Target, a peptidylprolyl isomerase from Aspergillaceae: MGVTKQTISPGNGTDFPNPGSMCAIDYTGALYDPSRADNHFMGKEFDSSRSRGPLEVNIGIGKVIKGWDQGVLQMSLGERAILTISSDSAYGQRGFAGLIPAHSDLVFDCHLVSIDGKSI

Starting design, a 93-residue minibinder: LRDIVELRFKDLSIVVVVQALKEGDKWILRLIGTVENTKKRRKVENTINVEKESEDHLLDQYDLAVNISTAKSVVANKFYQMFEAAVAAEEAQ

Structure prediction before any mutation:
């Protein structure tokens, strides 16, 4: 309930991360904005991997926000998807460091580039 | 409390010192970010201080900044933006 996934471009449909898998993910993250249905409800951008390269992170074991753990586990290798994440599955009532406001629902445009070193 | 978070990319290094401390009556999350582009030989350091309402709030924020990769990326992105702004200002002179 805390994350929904909308596939933009399918992956290979056969390779999925397991809990603990090291995934490389390209993404853009924005605050949810209900007035931006024209852009997957992505409002103000707060992060992007585009200038640094894909983020490499273990998925499914609590090393990322809950919405990523749940959402990325449902993605197959090479998939691009929009993850819409409620604040309870992100940074909650407190937000984060003055960079993510309190009670922020988030939207991520994610591309699962590799799983444990395997890529398309 | 003090820890160091490092993010390394091809030509880009982002190192963040994360501190949780009390100054007077204030609970402070202090983030000291050093961004270096080794190909361009540019290095910029910036500091962000964020006041928190309580020790519990501060420690939760510290834990996120040190242990949660999506949070570490948010911080790194902010320091990268500050790096780019500093470089752009120097080039405009």

The site is a hydrophobic pocket, lined by the target's Phe46, Val64, Ile65, Trp68 and Tyr91, with Asp47 and Arg52 on one side and a loop bearing Arg94, Phe96 and Leu99 on the other. The binder sets the start of its second helix, around Thr70 and Val74, into the pocket, while its first helix lies against that loop. All structures and outcomes here are computed, and none has been tested at the bench.

## Mutant 1

I68N/S73R/V74T is predicted to impair binding severely, and the model cannot place it reliably. In the starting design, the binder's Ile68 rests on the target's Lys63 and Val64, and its Ser73 hydrogen-bonds to target Tyr27, Asp47 and Arg52. I suspect crowding from the long arginine, or the hydroxyl introduced where binder Val74 meets target Phe46, Phe96, Leu99 and Ile100.

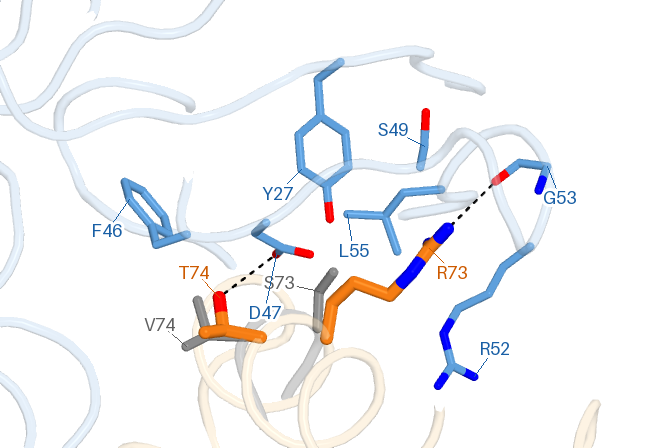
V74T and S73R near target Tyr27, Phe46, Asp47 and Arg52, with old side chains gray, new ones orange and target residues blue. In every panel, a dashed line is a polar contact in that particular model; the text goes by what most predictions agree on, which may be fewer bonds.

## Mutant 2

L64I/A71V/V75L is far inferior by the score, with no dependable pose. All three original side chains touch the target's Phe96, and binder Leu64 and Ala71 also meet its Tyr91. The swaps stay hydrophobic, so shape is the likely problem: there may be little spare room against these rings.

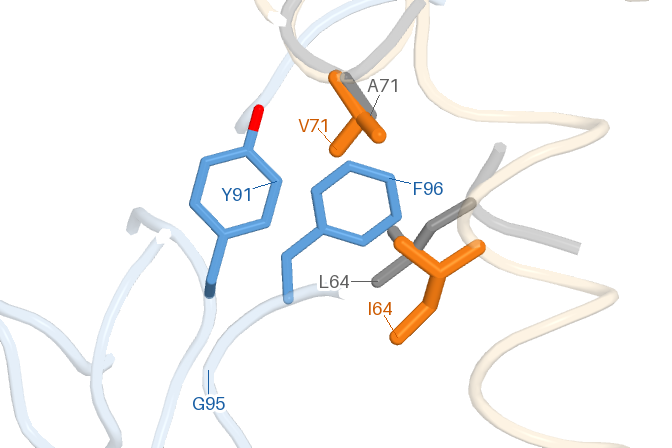
L64I and A71V, overlaid on the earlier pose, with target Tyr91 and Phe96.

## Mutant 3

By the model, V50A/L64R/Y80G is much less likely to bind. Its placement is uncertain, but the swaps trim the binder side chains touching target Ala97 and Ser51, and put a charge where a leucine covered target Tyr91 and Phe96. Glycine may also loosen the second helix.

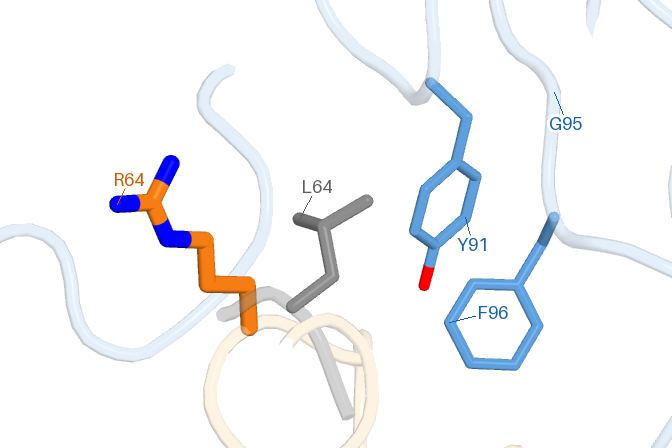
L64R beside target Tyr91, Gly95 and Phe96.

## Mutant 4

I68A/S69V/N77D is predicted to weaken binding. Binder Ala68 only grazes the target's Lys63 and no longer reaches its Val64, although binder Val69 adds target Leu55. The binder's Asp77 forms a salt bridge with target Arg52, but loses the asparagine's hydrogen bond to the backbone of target Phe46 and sits close to target Asp47. That repulsion plausibly offsets the new charge pair.

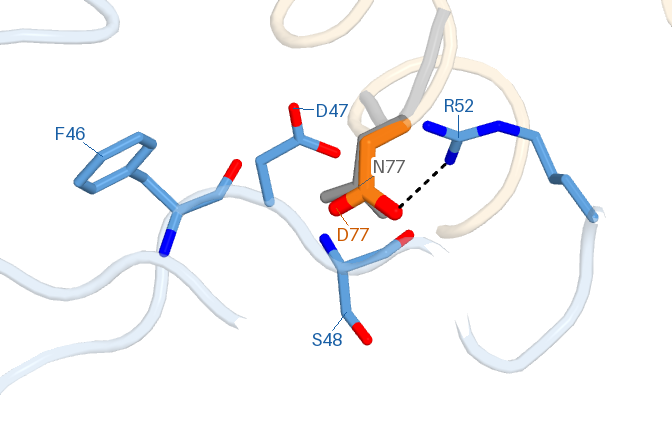
N77D among target Phe46, Asp47, Ser48 and Arg52.

## Mutant 5

F9H/D60N/N77H is predicted to be strongly deleterious, and no convincing complex emerges. The binder's Phe9 and Asn77 both contacted target Arg52, while its Asp60 made a salt bridge with target Arg94. Asparagine cannot supply that charge, which is one possible cause, but the three swaps cannot be separated here.

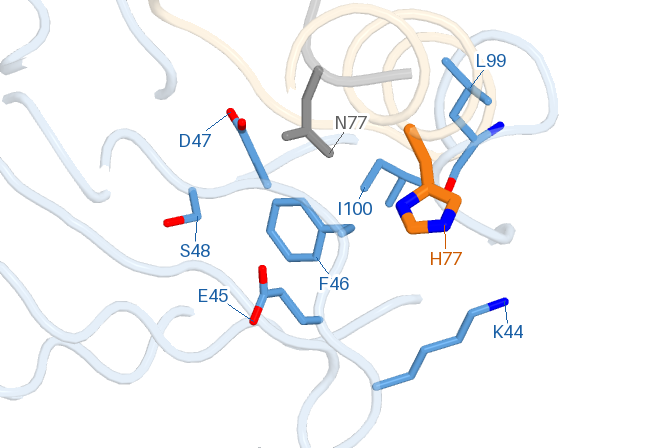
N77H, overlaid on the earlier pose, near target Glu45, Phe46, Asp47 and Ser48.

## Mutant 6

F9L/I68F/A71Q is markedly inferior by the score. Binder Leu9 still meets target Arg52, but binder Phe68 keeps only target Lys63, losing Val64. The binder's Gln71 lies against target Tyr91 and Phe96, yet the hydrogen bonds to that tyrosine from binder positions 70 and 71 are both gone. The larger side chains may be nudging the helix out of its seat.

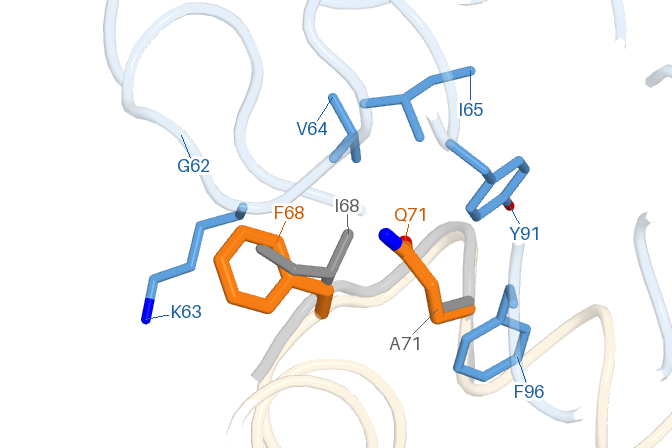
I68F and A71Q with target Lys63, Val64, Tyr91 and Phe96.

## Mutant 7

R8K/I68N/S73G is predicted to improve binding and becomes the incumbent. Binder position 8 has no lasting target contact before or after. Binder Asn68 keeps target Val64 but lets go of Lys63, and binder Gly73 gives up the serine's hydrogen bonds to target Tyr27, Asp47 and Arg52.

The binder's Ser69 gains target Leu55, but its Thr70 and Asn77 lose hydrogen bonds to target Tyr91 and Arg52, respectively, so the contacts do not explain the gain. Since I68N was also in mutant 1, that loss probably came from S73R or V74T.

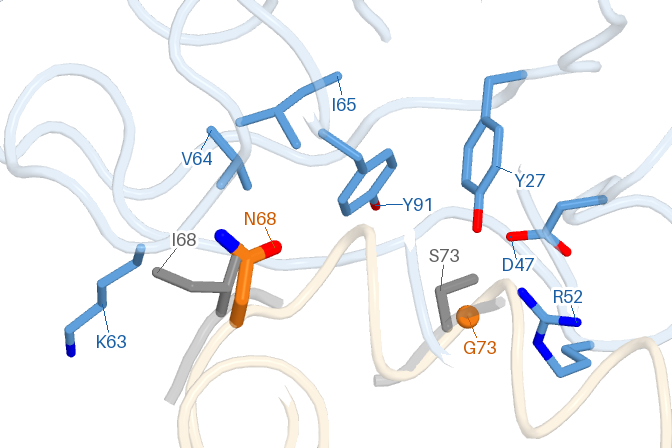
I68N and S73G with target Tyr27, Asp47, Arg52, Lys63 and Val64.

## Mutant 8

Q61M/A65G/N68P is predicted to weaken binding drastically, and its pose is unreliable. Methionine cannot reproduce the hydrogen bonds from binder Gln61 to the backbone of target Gly95 and Ala97. Glycine removes the methyl group on target Phe96, and proline constrains the binder loop beside target Val64. Any of these could matter.

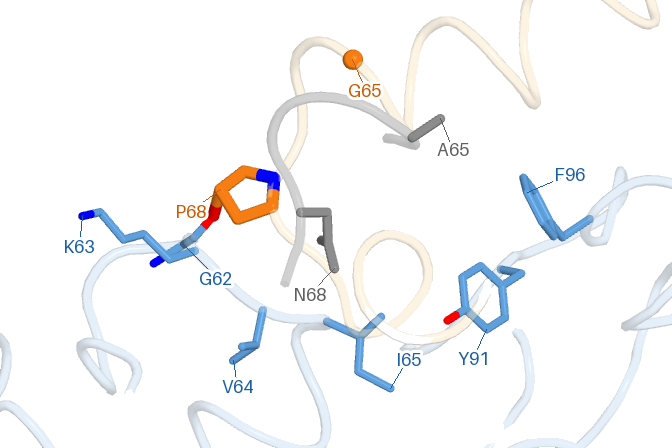
N68P and A65G near target Lys63, Val64, Tyr91 and Phe96.

## Mutant 9

The model finds L29M/S69L/T70K far less likely to bind and settles on no clear pose. Binder Leu29 touches target Ala97, and binder Ser69 lies on target Leu55 and Val57. My main suspect is the swap of binder Thr70, which nestles against target Val64, Ile65 and Trp68 and hydrogen-bonds to the Ile65 backbone. Lysine would drive a long, charged chain into that hydrophobic space.

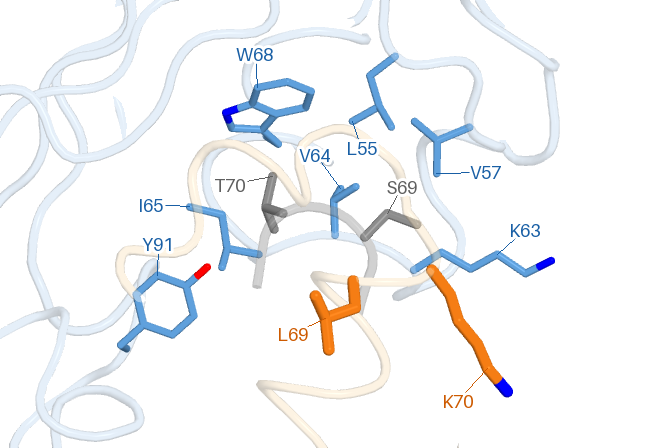
T70K and S69L, overlaid on the earlier pose, with target Leu55, Val57, Val64, Ile65 and Trp68.

## Mutant 10

F9Y/L29Y/L64I is predicted to be neutral, so the incumbent stays. Binder Tyr9 extends the contact with target Arg52 to Ser51 and Gly53. Binder Tyr29 keeps target Ala97, though binder Val50 loses it. The binder's Ile64 covers target Tyr91 and Phe96 as leucine did, which points to A71V or V75L as the trouble in mutant 2.

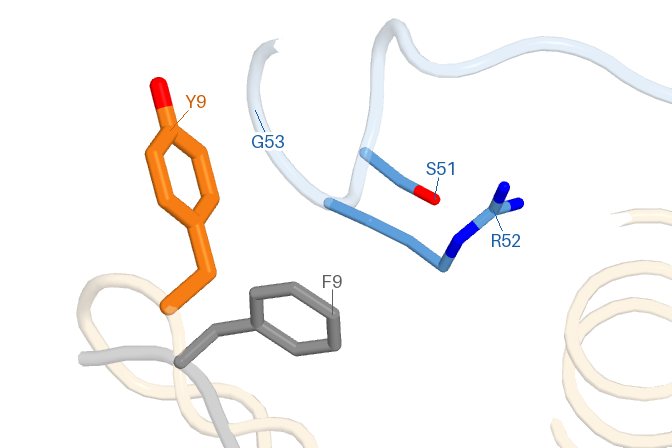
F9Y against target Ser51, Arg52 and Gly53.

## Mutant 11

F9H/A76F/N77H is superior by the score and takes over as the incumbent. Binder His9 keeps the contact with target Arg52, adds a hydrogen bond to its backbone and reaches target Gly53. Binder Phe76 lies against that same arginine, which alanine scarcely reached; aromatic rings are good partners for arginine. The binder's His77 trades a hydrogen bond to the target's Phe46 backbone for bonds to Glu45 and the Ser48 backbone, and touches Phe46, Asp47 and Ser48.

No single swap can take the credit. Both histidines appeared in mutant 5, which throws suspicion on D60N there, although the background differs too.

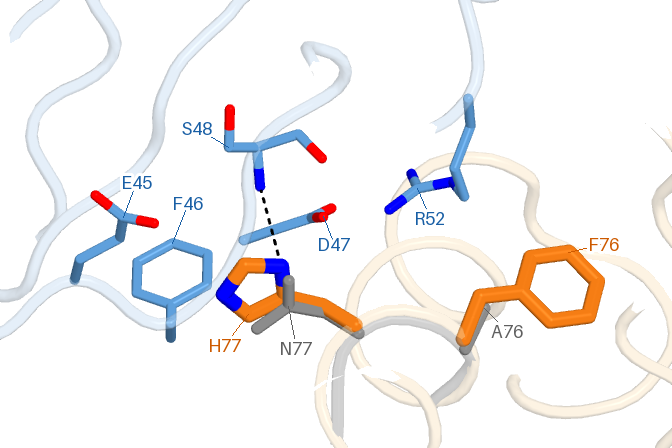
N77H and A76F with target Glu45, Phe46, Asp47, Ser48 and Arg52.

## Mutant 12

L7V/L64Q/V75G is predicted to be highly deleterious, leaving the binder without a credible pose. Valine shortens the side chain by which binder Leu7 now touches target Arg52. The other swaps put a polar amide against target Tyr91 and Phe96 and remove a valine from Phe96, probably leaving those rings poorly covered.

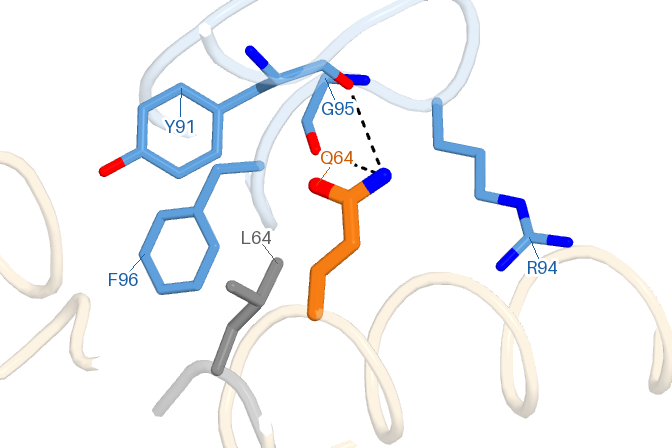
L64Q beside target Tyr91, Arg94 and Phe96.

## Mutant 13

L29Q/D56N/F76N is greatly inferior by the score and cannot be positioned with confidence. Binder Asp56 only brushes target Arg94. The likelier costs are the two hydrophobic side chains turned polar: binder Leu29 on target Ala97, and binder Phe76 on target Arg52.

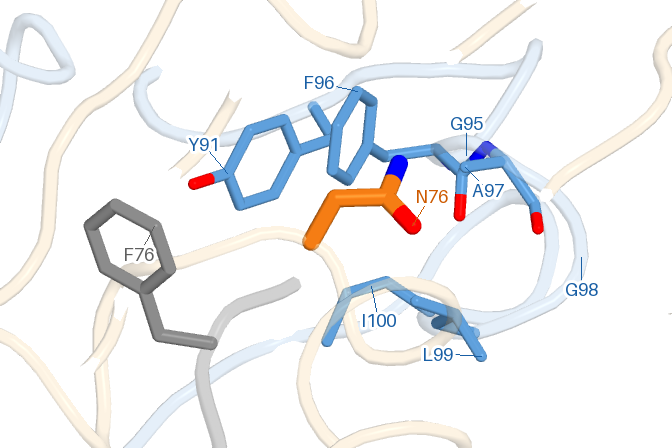
F76N, overlaid on the earlier pose, with the target loop residues Tyr91 and Gly95 to Ile100.

## Mutant 14

H9N/I14D/N68I is predicted to impair binding heavily, with no trustworthy complex. The binder loses the histidine ring on target Arg52 and Gly53, while the isoleucine beside target Val64 simply restores a starting residue. Binder Ile14 hardly reaches target Arg52, but aspartate is a poor strand former and might unsettle the binder's own fold.

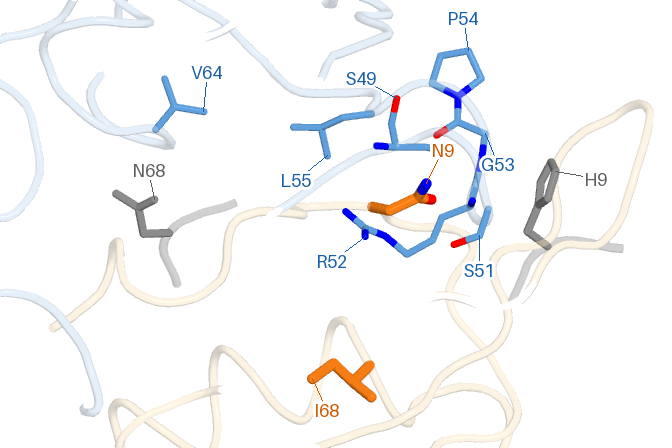
N68I and H9N, overlaid on the earlier pose, with target Ser51, Arg52, Gly53 and Val64.

## Mutant 15

K52Q/Q61H/S69Y is about level with the incumbent by the score and is not kept. Binder position 52 remains at the fringe, near target Ala97. Binder His61 preserves the hydrogen bonds to the backbone of target Gly95 and Ala97. The binder's Tyr69 retains target Leu55, Val57 and the backbone bond to Lys63, and now also leans on that lysine, so a large side chain can fit here.

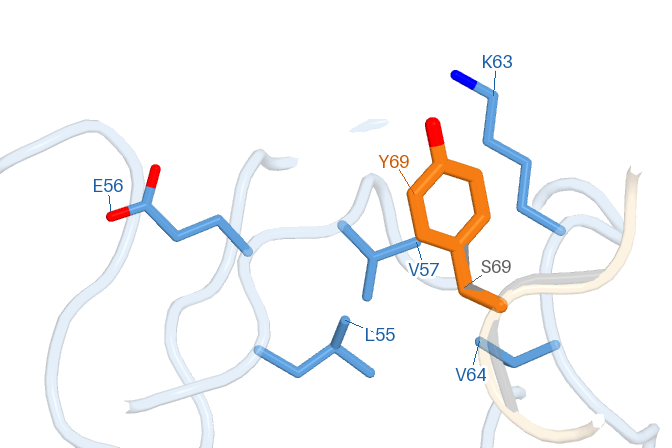
S69Y with target Leu55, Val57 and Lys63.

## Mutant 16

L64M/S69G/Y80P is much less likely to bind, by the model. Binder Met64 still covers target Tyr91 and Phe96. Binder Gly69 keeps its backbone bond to target Lys63 but loses Leu55 and Val57, and binder Pro80 leaves target Ser51. The binder's His77 also loses its bond to target Glu45, perhaps because proline distorts the helix one turn away.

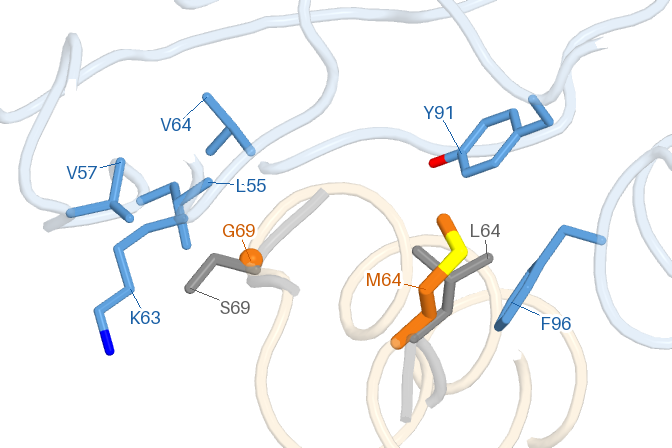
S69G and L64M with target Leu55, Val57, Lys63, Tyr91 and Phe96.

## Mutant 17

L7H/D56N/G73L is predicted to weaken binding sharply. Binder His7 adds a hydrogen bond to the backbone of target Arg52, and binder Asn56 stays marginal to target Arg94. Binder Leu73 makes real contact with target Arg52 and Leu55, where glycine made almost none. However, binder Ser69 comes off target Leu55 and Val57, and binder Leu64 off target Tyr91. The added bulk may prop the helix away from the pocket.

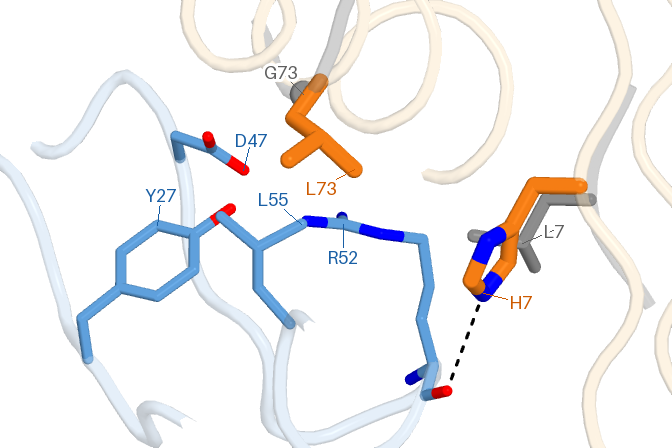
G73L and L7H with target Tyr27, Asp47, Arg52 and Leu55.

## Mutant 18

D56N/V74I/Y80F is predicted to leave binding essentially unchanged and is not carried forward. Binder Ile74 keeps the valine's hydrophobic partners and its backbone bond to target Asp47, and adds target Tyr91. Binder Phe80 meets target Ser51 without needing a hydroxyl. Binder Asn56 still only skims target Arg94, and its tolerance here suggests it was a bystander in mutants 13 and 17.

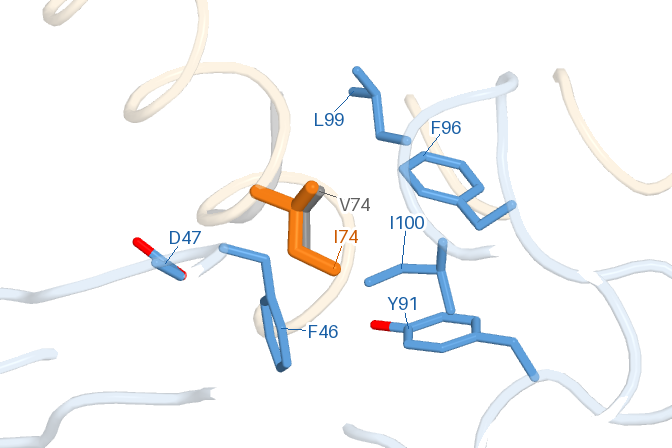
V74I among target Phe46, Tyr91, Phe96, Leu99 and Ile100.

## Mutant 19

L64D/A65Q/Y80F is predicted to be severely deleterious, and its pose is undetermined. Phenylalanine opposite target Ser51 was just tolerated, so the first two swaps are the probable cause. They put a carboxylate and a bulky amide where the binder's leucine and alanine lay against target Phe96.

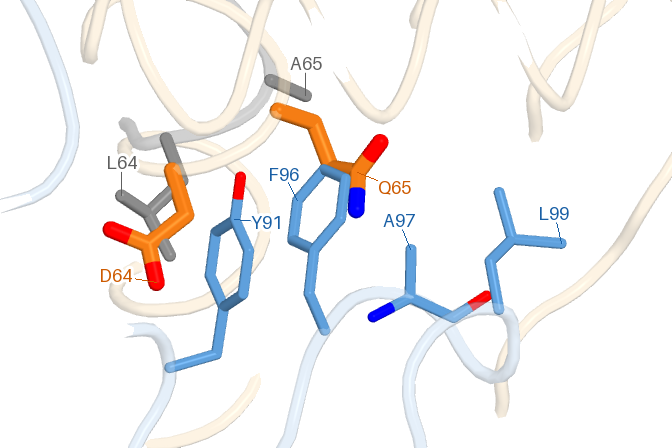
L64D and A65Q, overlaid on the earlier pose, near target Tyr91 and Phe96.

## The final design

The best overall is mutant 11, which carries R8K/F9H/I68N/S73G/A76F/N77H. It is superior to the starting design by the score, and its interface is confidently modelled.

Final sequence: LRDIVELKHKDLSIVVVVQALKEGDKWILRLIGTVENTKKRRKVENTINVEKESEDHLLDQYDLAVNNSTAKGVVFHKFYQMFEAAVAAEEAQ

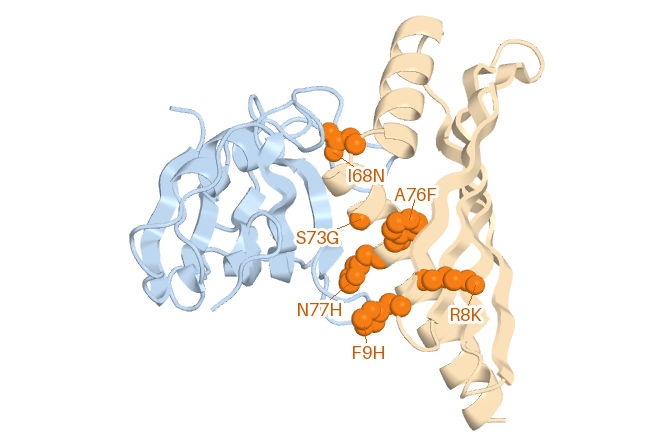
The final complex, with the target pale blue, the binder pale orange and side chains that differ from the start as orange spheres.

## What the target wants

Because the swaps came in threes, each preference is an inference. In the pocket, the predictions favor keeping binder Thr70 against target Val64, Ile65 and Trp68, and a branched hydrophobe, valine or isoleucine, at binder 74. Binder positions 71 and 73 do best small, with alanine and glycine. Binder 69 pairs its backbone with target Lys63 and takes serine or tyrosine over Leu55 and Val57, while binder 68 suits asparagine beside target Val64.

Against the target's Phe96 loop, the predictions favor leucine or isoleucine at binder 64, with Ala65 and Val75 alongside. They also favor a hydrogen-bonding glutamine or histidine at binder 61, and an acid at binder 60 for target Arg94. On the opposite rim, they favor rings: binder His9 and Phe76 on target Arg52, and binder His77 along target Glu45 to Ser48.

The swaps to avoid, by these predictions, are charged or polar replacements for binder Leu64 and Val74, lysine at 70, bulk at 71 or 73, an acid facing target Asp47, and glycine or proline at binder 80. Extra contacts are no sure gain, especially when they come with the loss of existing ones around the pocket.